Reshaping a nanobody against cysteine-rich CPCC

The starting design is a nanobody (VHH) that rests its CDR2, its CDR3 and one framework face against a loop-rich surface of the cysteine-rich CPCC protein from Bacillaceae. Every structure and outcome here is a computed prediction, and none comes from an experiment. Residues are numbered sequentially along each chain, without an antibody numbering scheme.

Target sequence, possibly one domain of the protein: MLKEVCKCEFTNSFKLEADLVADPIWCNVCGWNLEIEDFPLSDKLREELLQWVSEYGKWIDLETDSLKENGLKQQENHNEKGLQLFQEVKKQLGEKYPIIFVPTTPY

Starting nanobody: EVQLVESGGGVVQPGRSLRLSCAASGFTFSDYVMHWVRQAPGKGLEWIGNIFSKRYTRYNPSLKSLVTISRDDSTNTLYLQMNSLRAEDTAIYYCARTYRLRRSNKLDYWGKGTLVTVSS

Co-folded model of the target and the binder:
Amino acid sequence: MLKEVCKCEFTNSFKLEADLVADPIWCNVCGWNLEIEDFPLSDKLREELLQWVSEYGKWIDLETDSLKENGLKQQENHNEKGLQLFQEVKKQLGEKYPIIFVPTTPY
Amino acid sequence: EVQLVESGGGVVQPGRSLRLSCAASGFTFSDYVMHWVRQAPGKGLEWIGNIFSKRYTRYNPSLKSLVTISRDDSTNTLYLQMNSLRAEDTAIYYCARTYRLRRSNKLDYWGKGTLVTVSS
Repeated sequence: MLKEVCKCEFTNSFKLEADLVADPIWCNVCGWNLEIEDFPLSDKLREELLQWVSEYGKWIDLETDSLKENGLKQQENHNEKGLQLFQEVKKQLGEKYPIIFVPTTPY
Repeated sequence: EVQLVESGGGVVQPGRSLRLSCAASGFTFSDYVMHWVRQAPGKGLEWIGNIFSKRYTRYNPSLKSLVTISRDDSTNTLYLQMNSLRAEDTAIYYCARTYRLRRSNKLDYWGKGTLVTVSS
């Protein structure tokens, strides 16, 4: 049986953040990546969030670890899309799941 | 058969540095996000951090200034560098994996752990 690695007995602080191969919701206390299915989100919003995170890092050439052409603009557009989704996430989660948006910072 | 074998533990003086290794076999190492987790005596598990690649690492905020995680996919080896060790860093240190092609935070295989004791 897999042990719980998030030590926050009452995790009541969350963040919405994209990263490579990760669900978009994180514990804001210990940094553990939480399962998106554990949050009361509509199926439509969940799929939009998963599509959004699947686009993370497309502005980066993973072989050279450098920005692709027009990479700063693509990163900015991804953050803007994330912020739009975040407003709906806050609406659906309500006050029971306090959450903040954390945009990707420049390379 | 999947294996994760930690090494490099032992007794170390406070203020010193220590590098742990995790040798992986039985799977395609580069397909996995690798994690370090520790358990101090009588305490619960504490996630240290993870790494997909040198650019894609994450750390527990309480430990971020003290540790560095790296990996060498050519030797199937995961590393944990720990600096300025303190008595509270005494723990069994585990490596573990998550399959990167599925967005899952579950640690499906764990090593047996290596004991680090920080003592004068």

The binder's H35, W47, N105 and L107 gather around target W32, while framework residues L45 and W110 cover target V5. In CDR2, F52 and Y56 lie against target L20, R55 pairs with target D65, and R58 forms salt bridges with target E17 and D19. In CDR3, K106 pairs with target E35. Each mutant is compared with the parent, meaning the best design so far.

What happens when the binder takes Y56→I, R103→K and N105→I together? Predicted affinity falls, and the mutations are dropped. In the parent, Y56 touches target L20 and L62, while R103 and N105 hydrogen-bond to the target backbone at L50 and N33, respectively. Isoleucine has no polar side-chain group for such a bond, but the mutant cannot be placed reliably, and no single mutation can be blamed.

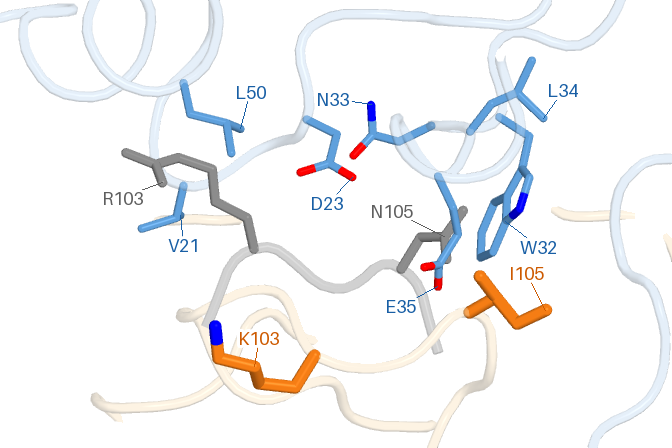
N105→I and R103→K laid onto the parent's pose near target W32, N33, E35 and L50, with old side chains gray, new ones orange and target residues blue. Dashes in these pictures mark polar contacts in a single prediction; the text follows the consensus of the predictions, so the two can differ.

How does R102→G in CDR3 affect binding? Predicted affinity stays about level, and the parent is retained. R102 has no lasting contact with the target in this design, and the glycine only grazes target V21. Removing the long, charged side chain therefore seems to cost the interface little.

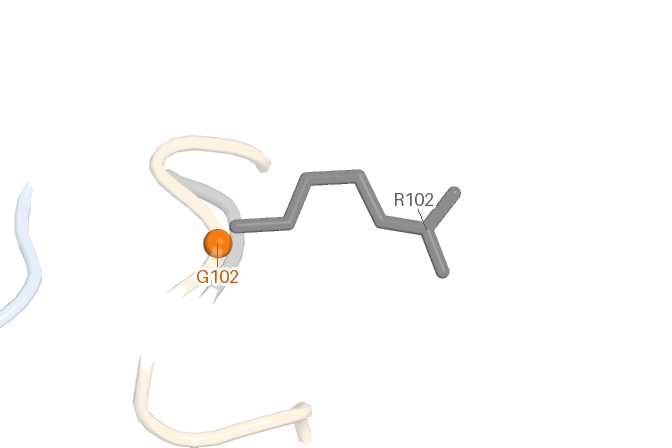
The site of R102→G, with no target residue near enough to draw.

What follows from combining V33→T, K54→V and Y56→D? The combination is predicted to weaken binding. Of these binder residues, only Y56 has steady partners, target L20 and L62. Trading its ring for a small acid beside two leucines is a plausible cost, though the mutant's pose is uncertain and the other mutations may contribute.

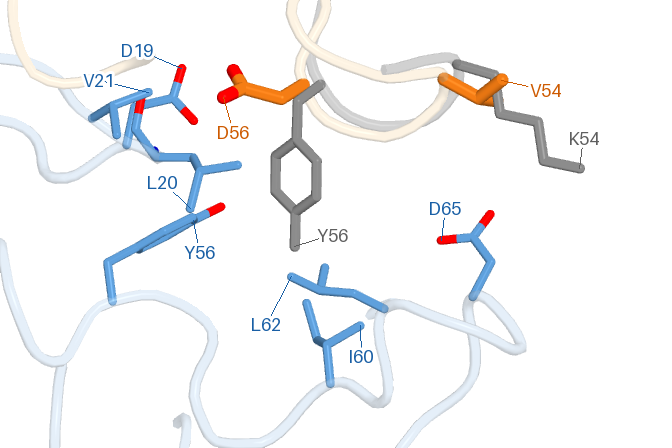
Y56→D and K54→V overlaid on the parent's pose, with target L20, I60, L62 and D65.

Does F52→Y in CDR2 make a difference? Predicted affinity is essentially unchanged, so the parent keeps F52. Either ring rests on target L20, and the added hydroxyl finds no new partner. Some contacts lapse elsewhere, including binder H35 with target W32 and binder Y56 with target L62, without an evident penalty.

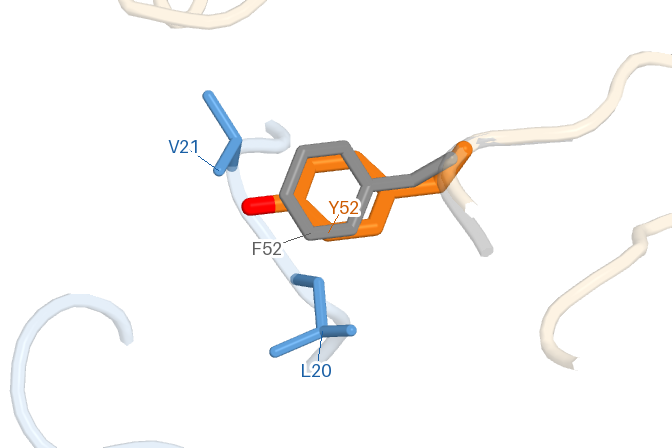
F52→Y beside target L20 and V21.

How does a mutant with K54→N, R103→V and K106→Y fare? Its predicted affinity drops. The binder gives up three positive charges, including the side chains that bond to the backbone of target L50 and pair with target E35. That may suit this acidic surface poorly, but there is no dependable pose to confirm it.

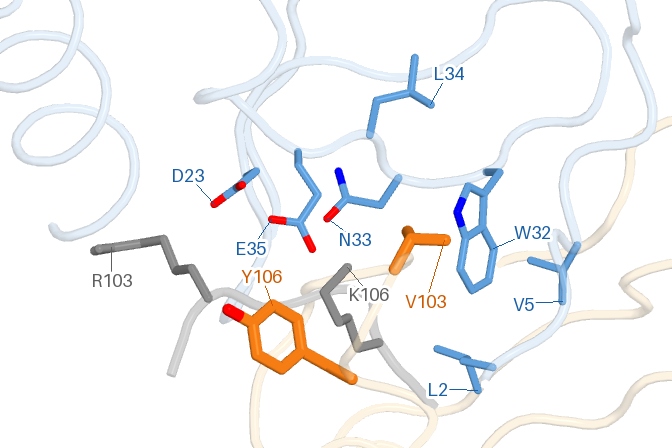
R103→V and K106→Y placed on the parent's pose, near target L2, W32, N33 and E35.

What if CDR2 receives K54→Y, R55→V and R58→V? Binding is predicted to weaken. Valine cannot reproduce the salt bridges from R55 to target D65 or from R58 to target E17 and D19. Lost charge pairing is a reasonable explanation, although the mutant has no settled placement and the three effects cannot be separated.

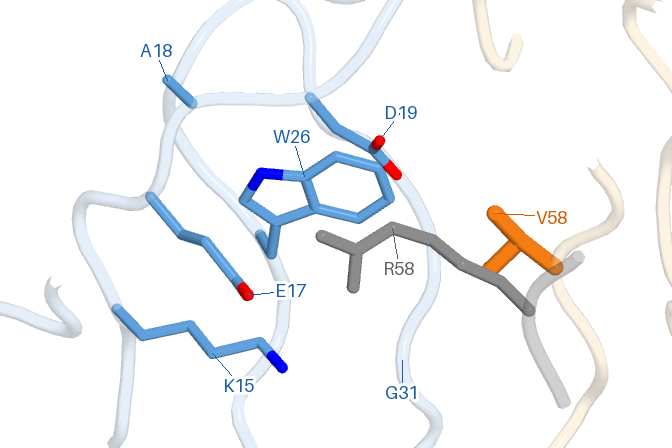
R58→V among target K15, E17, D19 and W26.

What does F52→V do on its own? It lowers predicted affinity. F52 lies against target L20, and tyrosine serves about equally well there, which suggests that the position needs the reach and broad face of an aromatic ring. Valine is hydrophobic too but probably too short, an inference made without a trustworthy pose for the mutant.

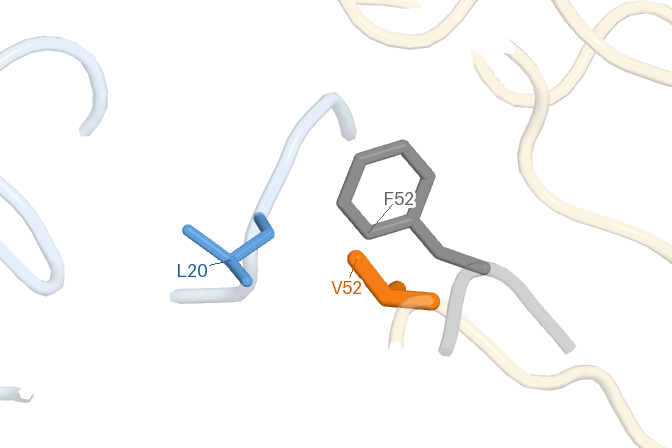
F52→V next to target L20.

Where do F52→Y, S53→L and K106→R lead together? Predicted affinity rises, and this mutant becomes the parent. Y52 touches target V21 as well as L20, and L53 reaches target L62, where serine had no steady contact. R106 lies against target L2 in place of the lysine's salt bridge to target E35. Nearby, binder Y56 gains a hydrogen bond to target D65, while binder R55 no longer rests on target Y107. Fuller cover of the target's hydrophobic side chains may explain the gain. F52→Y alone is neutral, but the credit cannot be assigned more finely.

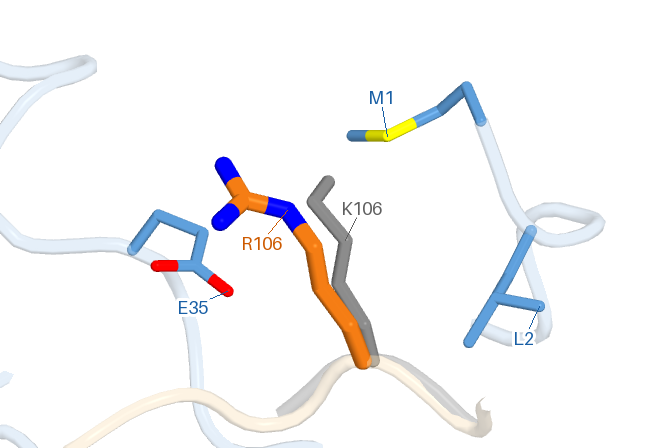
K106→R with target M1, L2 and E35.

How does this parent respond to N105→D in CDR3? Predicted affinity falls sharply. N105 sits against target W32 and N33 and hydrogen-bonds to the N33 backbone, whereas aspartate holds no steady contact. Binder H35, L45 and R106 also lose their respective contacts with target W32, V5 and L2. The two side chains are nearly the same shape, so the likely trouble is a negative charge placed close to target E35.

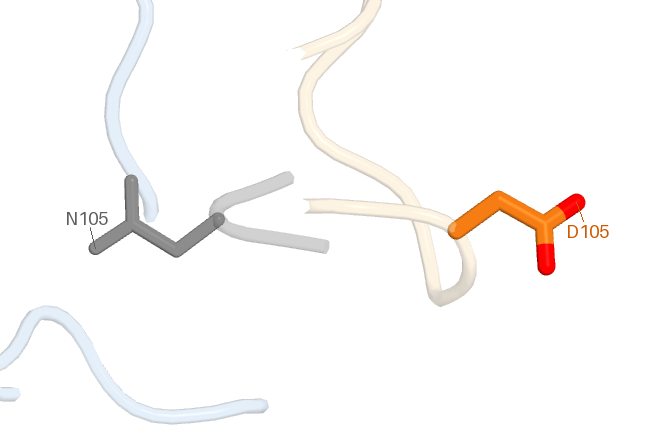
N105→D with the parent laid onto the mutant's pose, and no target residue close enough to show.

What comes of V33→T, R58→Y and D108→Y? The set is predicted to weaken binding greatly. V33 and D108 only brush target V21 and L2, while R58 pairs with target E17 and D19 and leans on target W26. The arginine is thus the main suspect, though a triple mutant with an unresolved pose cannot establish that.

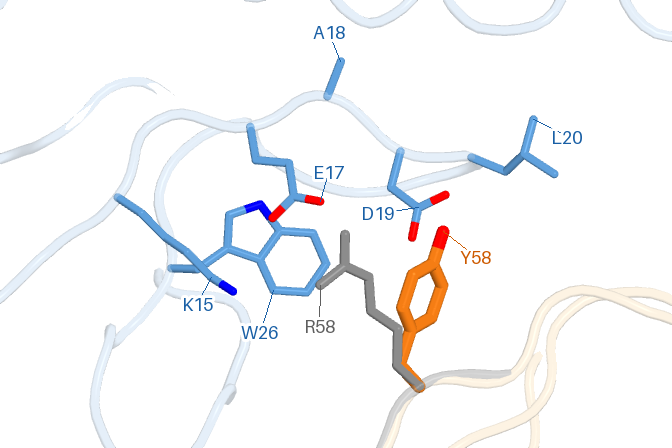
R58→Y superimposed on the parent's pose, near target K15, E17, D19 and W26.

What is the effect of R58→F by itself? Predicted affinity drops steeply. Phenylalanine removes a positive charge close to target K15 and could in principle lie against target W26, but it offers nothing to target E17 and D19. No reliable pose emerges, yet the outcome suggests that the salt bridges far outweigh any repulsion from the lysine.

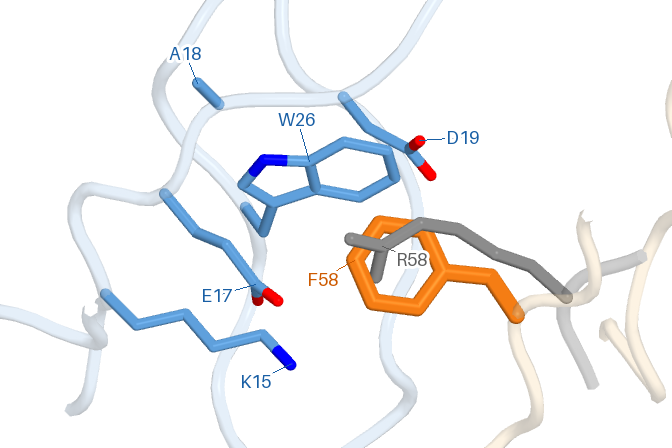
R58→F alongside target K15, E17, D19 and W26.

What does S104→T, which adds a methyl group in CDR3, do? It is predicted to strengthen binding and is carried forward. Serine hydrogen-bonds to target E35, whereas threonine makes only glancing contact with target W32 and N33. These contacts do not explain the gain. One possibility is that the branched side chain favors a loop shape that fits better.

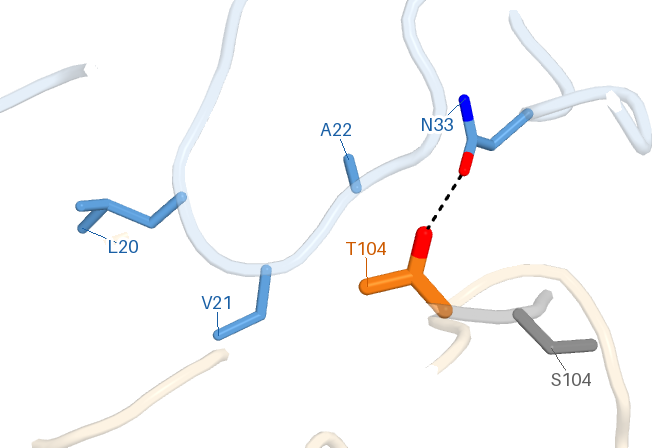
S104→T with the parent laid onto the mutant's pose, near target L20, V21, A22 and N33.

How does the binder fare with R58→Q? Predicted affinity falls a long way. Glutamine still touches target W26 and hydrogen-bonds to target D19, but both salt bridges are gone, and binder W47 loses contact with target C30. Since a polar, neutral residue and an aromatic one are both costly, the positive charge appears central here.

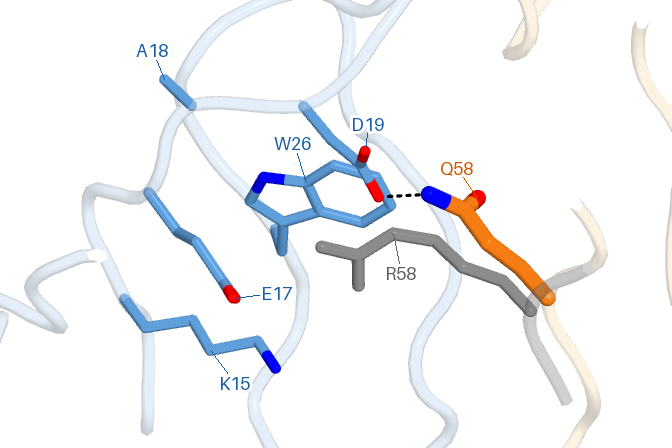
R58→Q shown with target K15, E17, D19 and W26.

What about R58→Y, R106→I and L107→Q in one mutant? Binding is predicted to be much weaker. The mutations remove the arginine that pairs with target E17 and D19, take a positive residue away from target E35, and put a polar amide where leucine meets target W32. The pose is undetermined. Losing R58 could be enough, so little can be concluded about the other two positions.

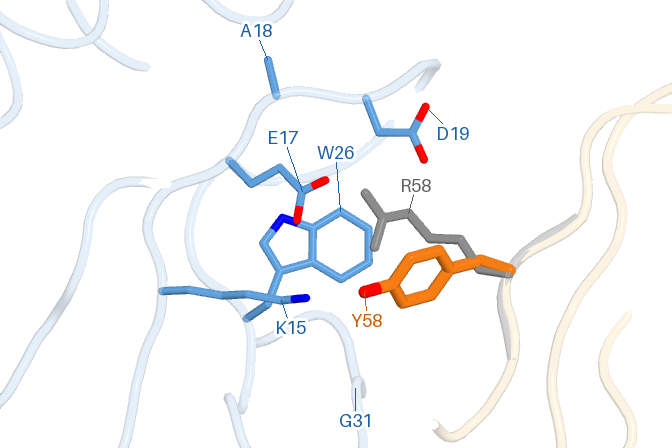
R58→Y set on the parent's pose, with target E17, D19, W26 and G31.

What happens with N105→G? Predicted affinity climbs, and the glycine joins the parent. Asparagine rests on target W32 and N33 and hydrogen-bonds to target N33 and L34, while glycine only skims target W32 and E35. The gains lie with its neighbors: binder R102 now touches target V21, and binder R103 and T104 bond to the target backbone at L20 and D23, respectively. Glycine probably lets CDR3 settle more closely, without the charge that aspartate brings. A residue with good contacts of its own can still hold its loop back.

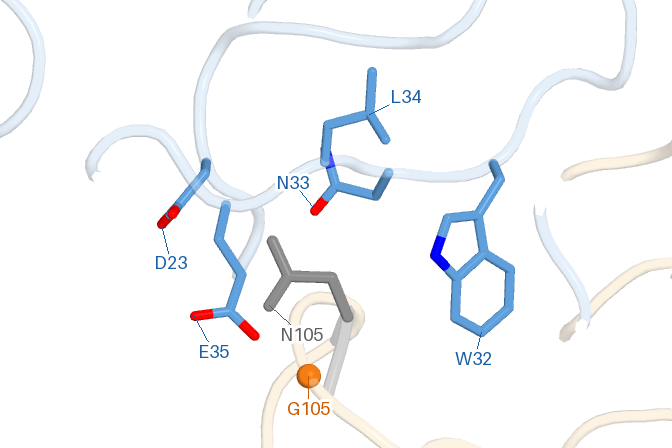
N105→G near target D23, W32, N33, L34 and E35.

What does R103→G do in the same loop? Predicted affinity declines. In this parent, R103 forms a salt bridge with target D19, bonds to the backbone of target L20 and touches target A22. Of its contacts, glycine keeps only the main-chain hydrogen bond with target V21. Binder T104 also loses its bond to target D23, and a new backbone bond from binder G105 to target N33 apparently cannot compensate.

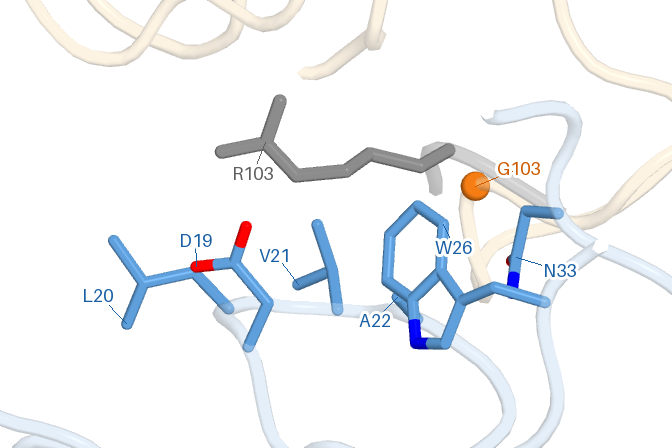
R103→G beside target D19, L20, V21 and A22.

How does T104→F change the picture? It is predicted to weaken binding severely. Threonine fits among target D23, N33 and E35, hydrogen-bonding to N33 and the D23 backbone. Phenylalanine instead meets target W26, W32 and N33, and other contacts shift: binder R102 leaves target V21 for E35, and binder L45 and W47 lose target K3 and C30. The ring seems too bulky for a spot suited to a small polar residue.

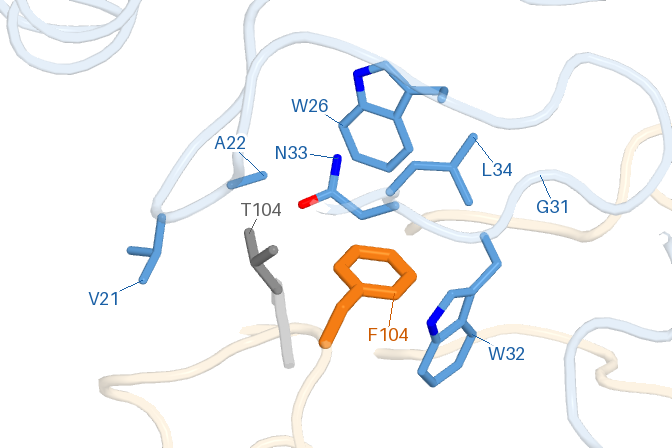
T104→F among target V21, W26, W32 and N33.

What is the result of Y56→M in CDR2? Predicted affinity goes down. Tyrosine spans target L20, L62 and D65 and hydrogen-bonds to D65. Methionine retains only the L20 contact, and binder R55 slips off target D65 as well. The site appears to reward tyrosine's pairing of a flat hydrophobic ring with a polar tip.

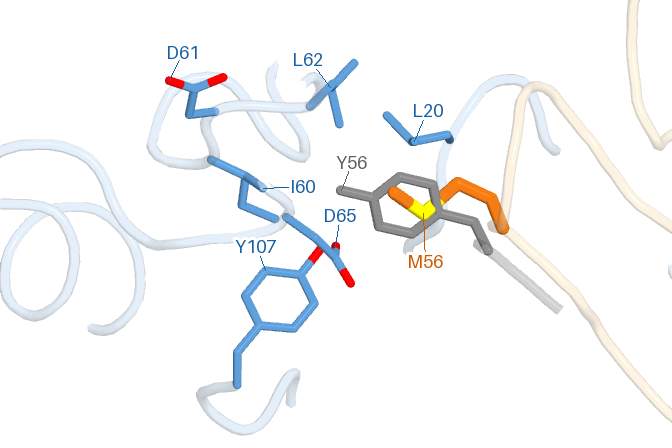
Y56→M with target L20, L62, D65 and Y107.

What does R102→G do in the present parent? It is predicted to weaken binding, so the arginine stays. R102 now touches target V21 and forms a salt bridge with target D23, whereas glycine hardly reaches V21. Binder R100 takes over the bridge and binder Y99 bonds to target E35, but several CDR2 contacts loosen. The same mutation is neutral in the starting design, presumably because R102 has no steady partner there.

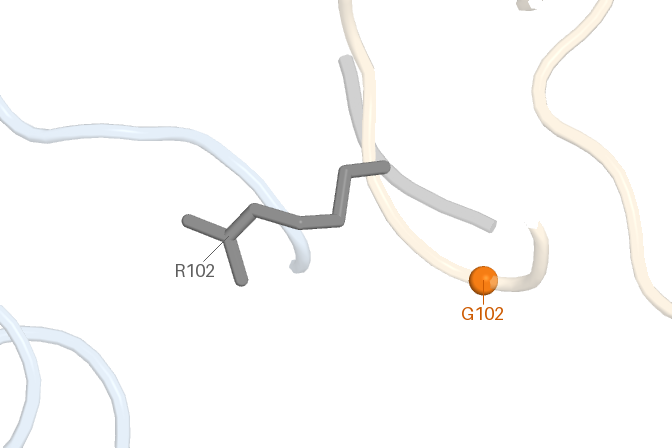
R102→G with the parent laid onto the mutant's pose, and no target residue within drawing range.

The best design overall carries F52→Y, S53→L, S104→T, N105→G and K106→R. Its predicted affinity is far above that of the starting design, and its interface is modelled with moderate confidence.

Final nanobody: EVQLVESGGGVVQPGRSLRLSCAASGFTFSDYVMHWVRQAPGKGLEWIGNIYLKRYTRYNPSLKSLVTISRDDSTNTLYLQMNSLRAEDTAIYYCARTYRLRRTGRLDYWGKGTLVTVSS

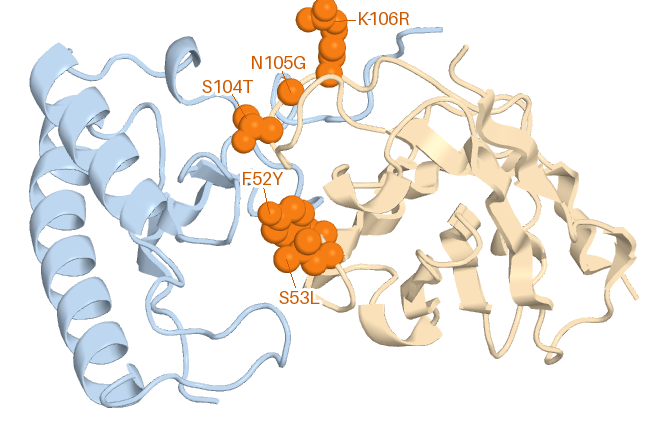
The whole final complex, with the target pale blue, the binder pale orange and the side chains that differ from the start as orange spheres.

The predictions favor a binder that meets this target's acids with positive charge. The clearest case is R58, which pairs with target E17 and D19, and every mutant lacking it loses predicted affinity. In the final CDR3 arrangement, R102 and R103 add salt bridges to target D23 and D19. That arrangement is best served by a small polar threonine at binder position 104 and a glycine at 105.

They also favor hydrophobic cover for target L20, V21 and L62, with an aromatic ring at binder position 52 and a tyrosine at 56 that can also bond to target D65. Binder L53 adds to this cover, though its benefit is never isolated. Binder H35, W47 and L107 surround target W32, and binder L45 and W110 cover target V5, but none is tested singly. The changes to avoid in the binder are neutral residues at 58, an acid at 105, a bulky ring at 104, loss of the rings at 52 and 56, and removal of CDR3 arginines once they have partners on the target.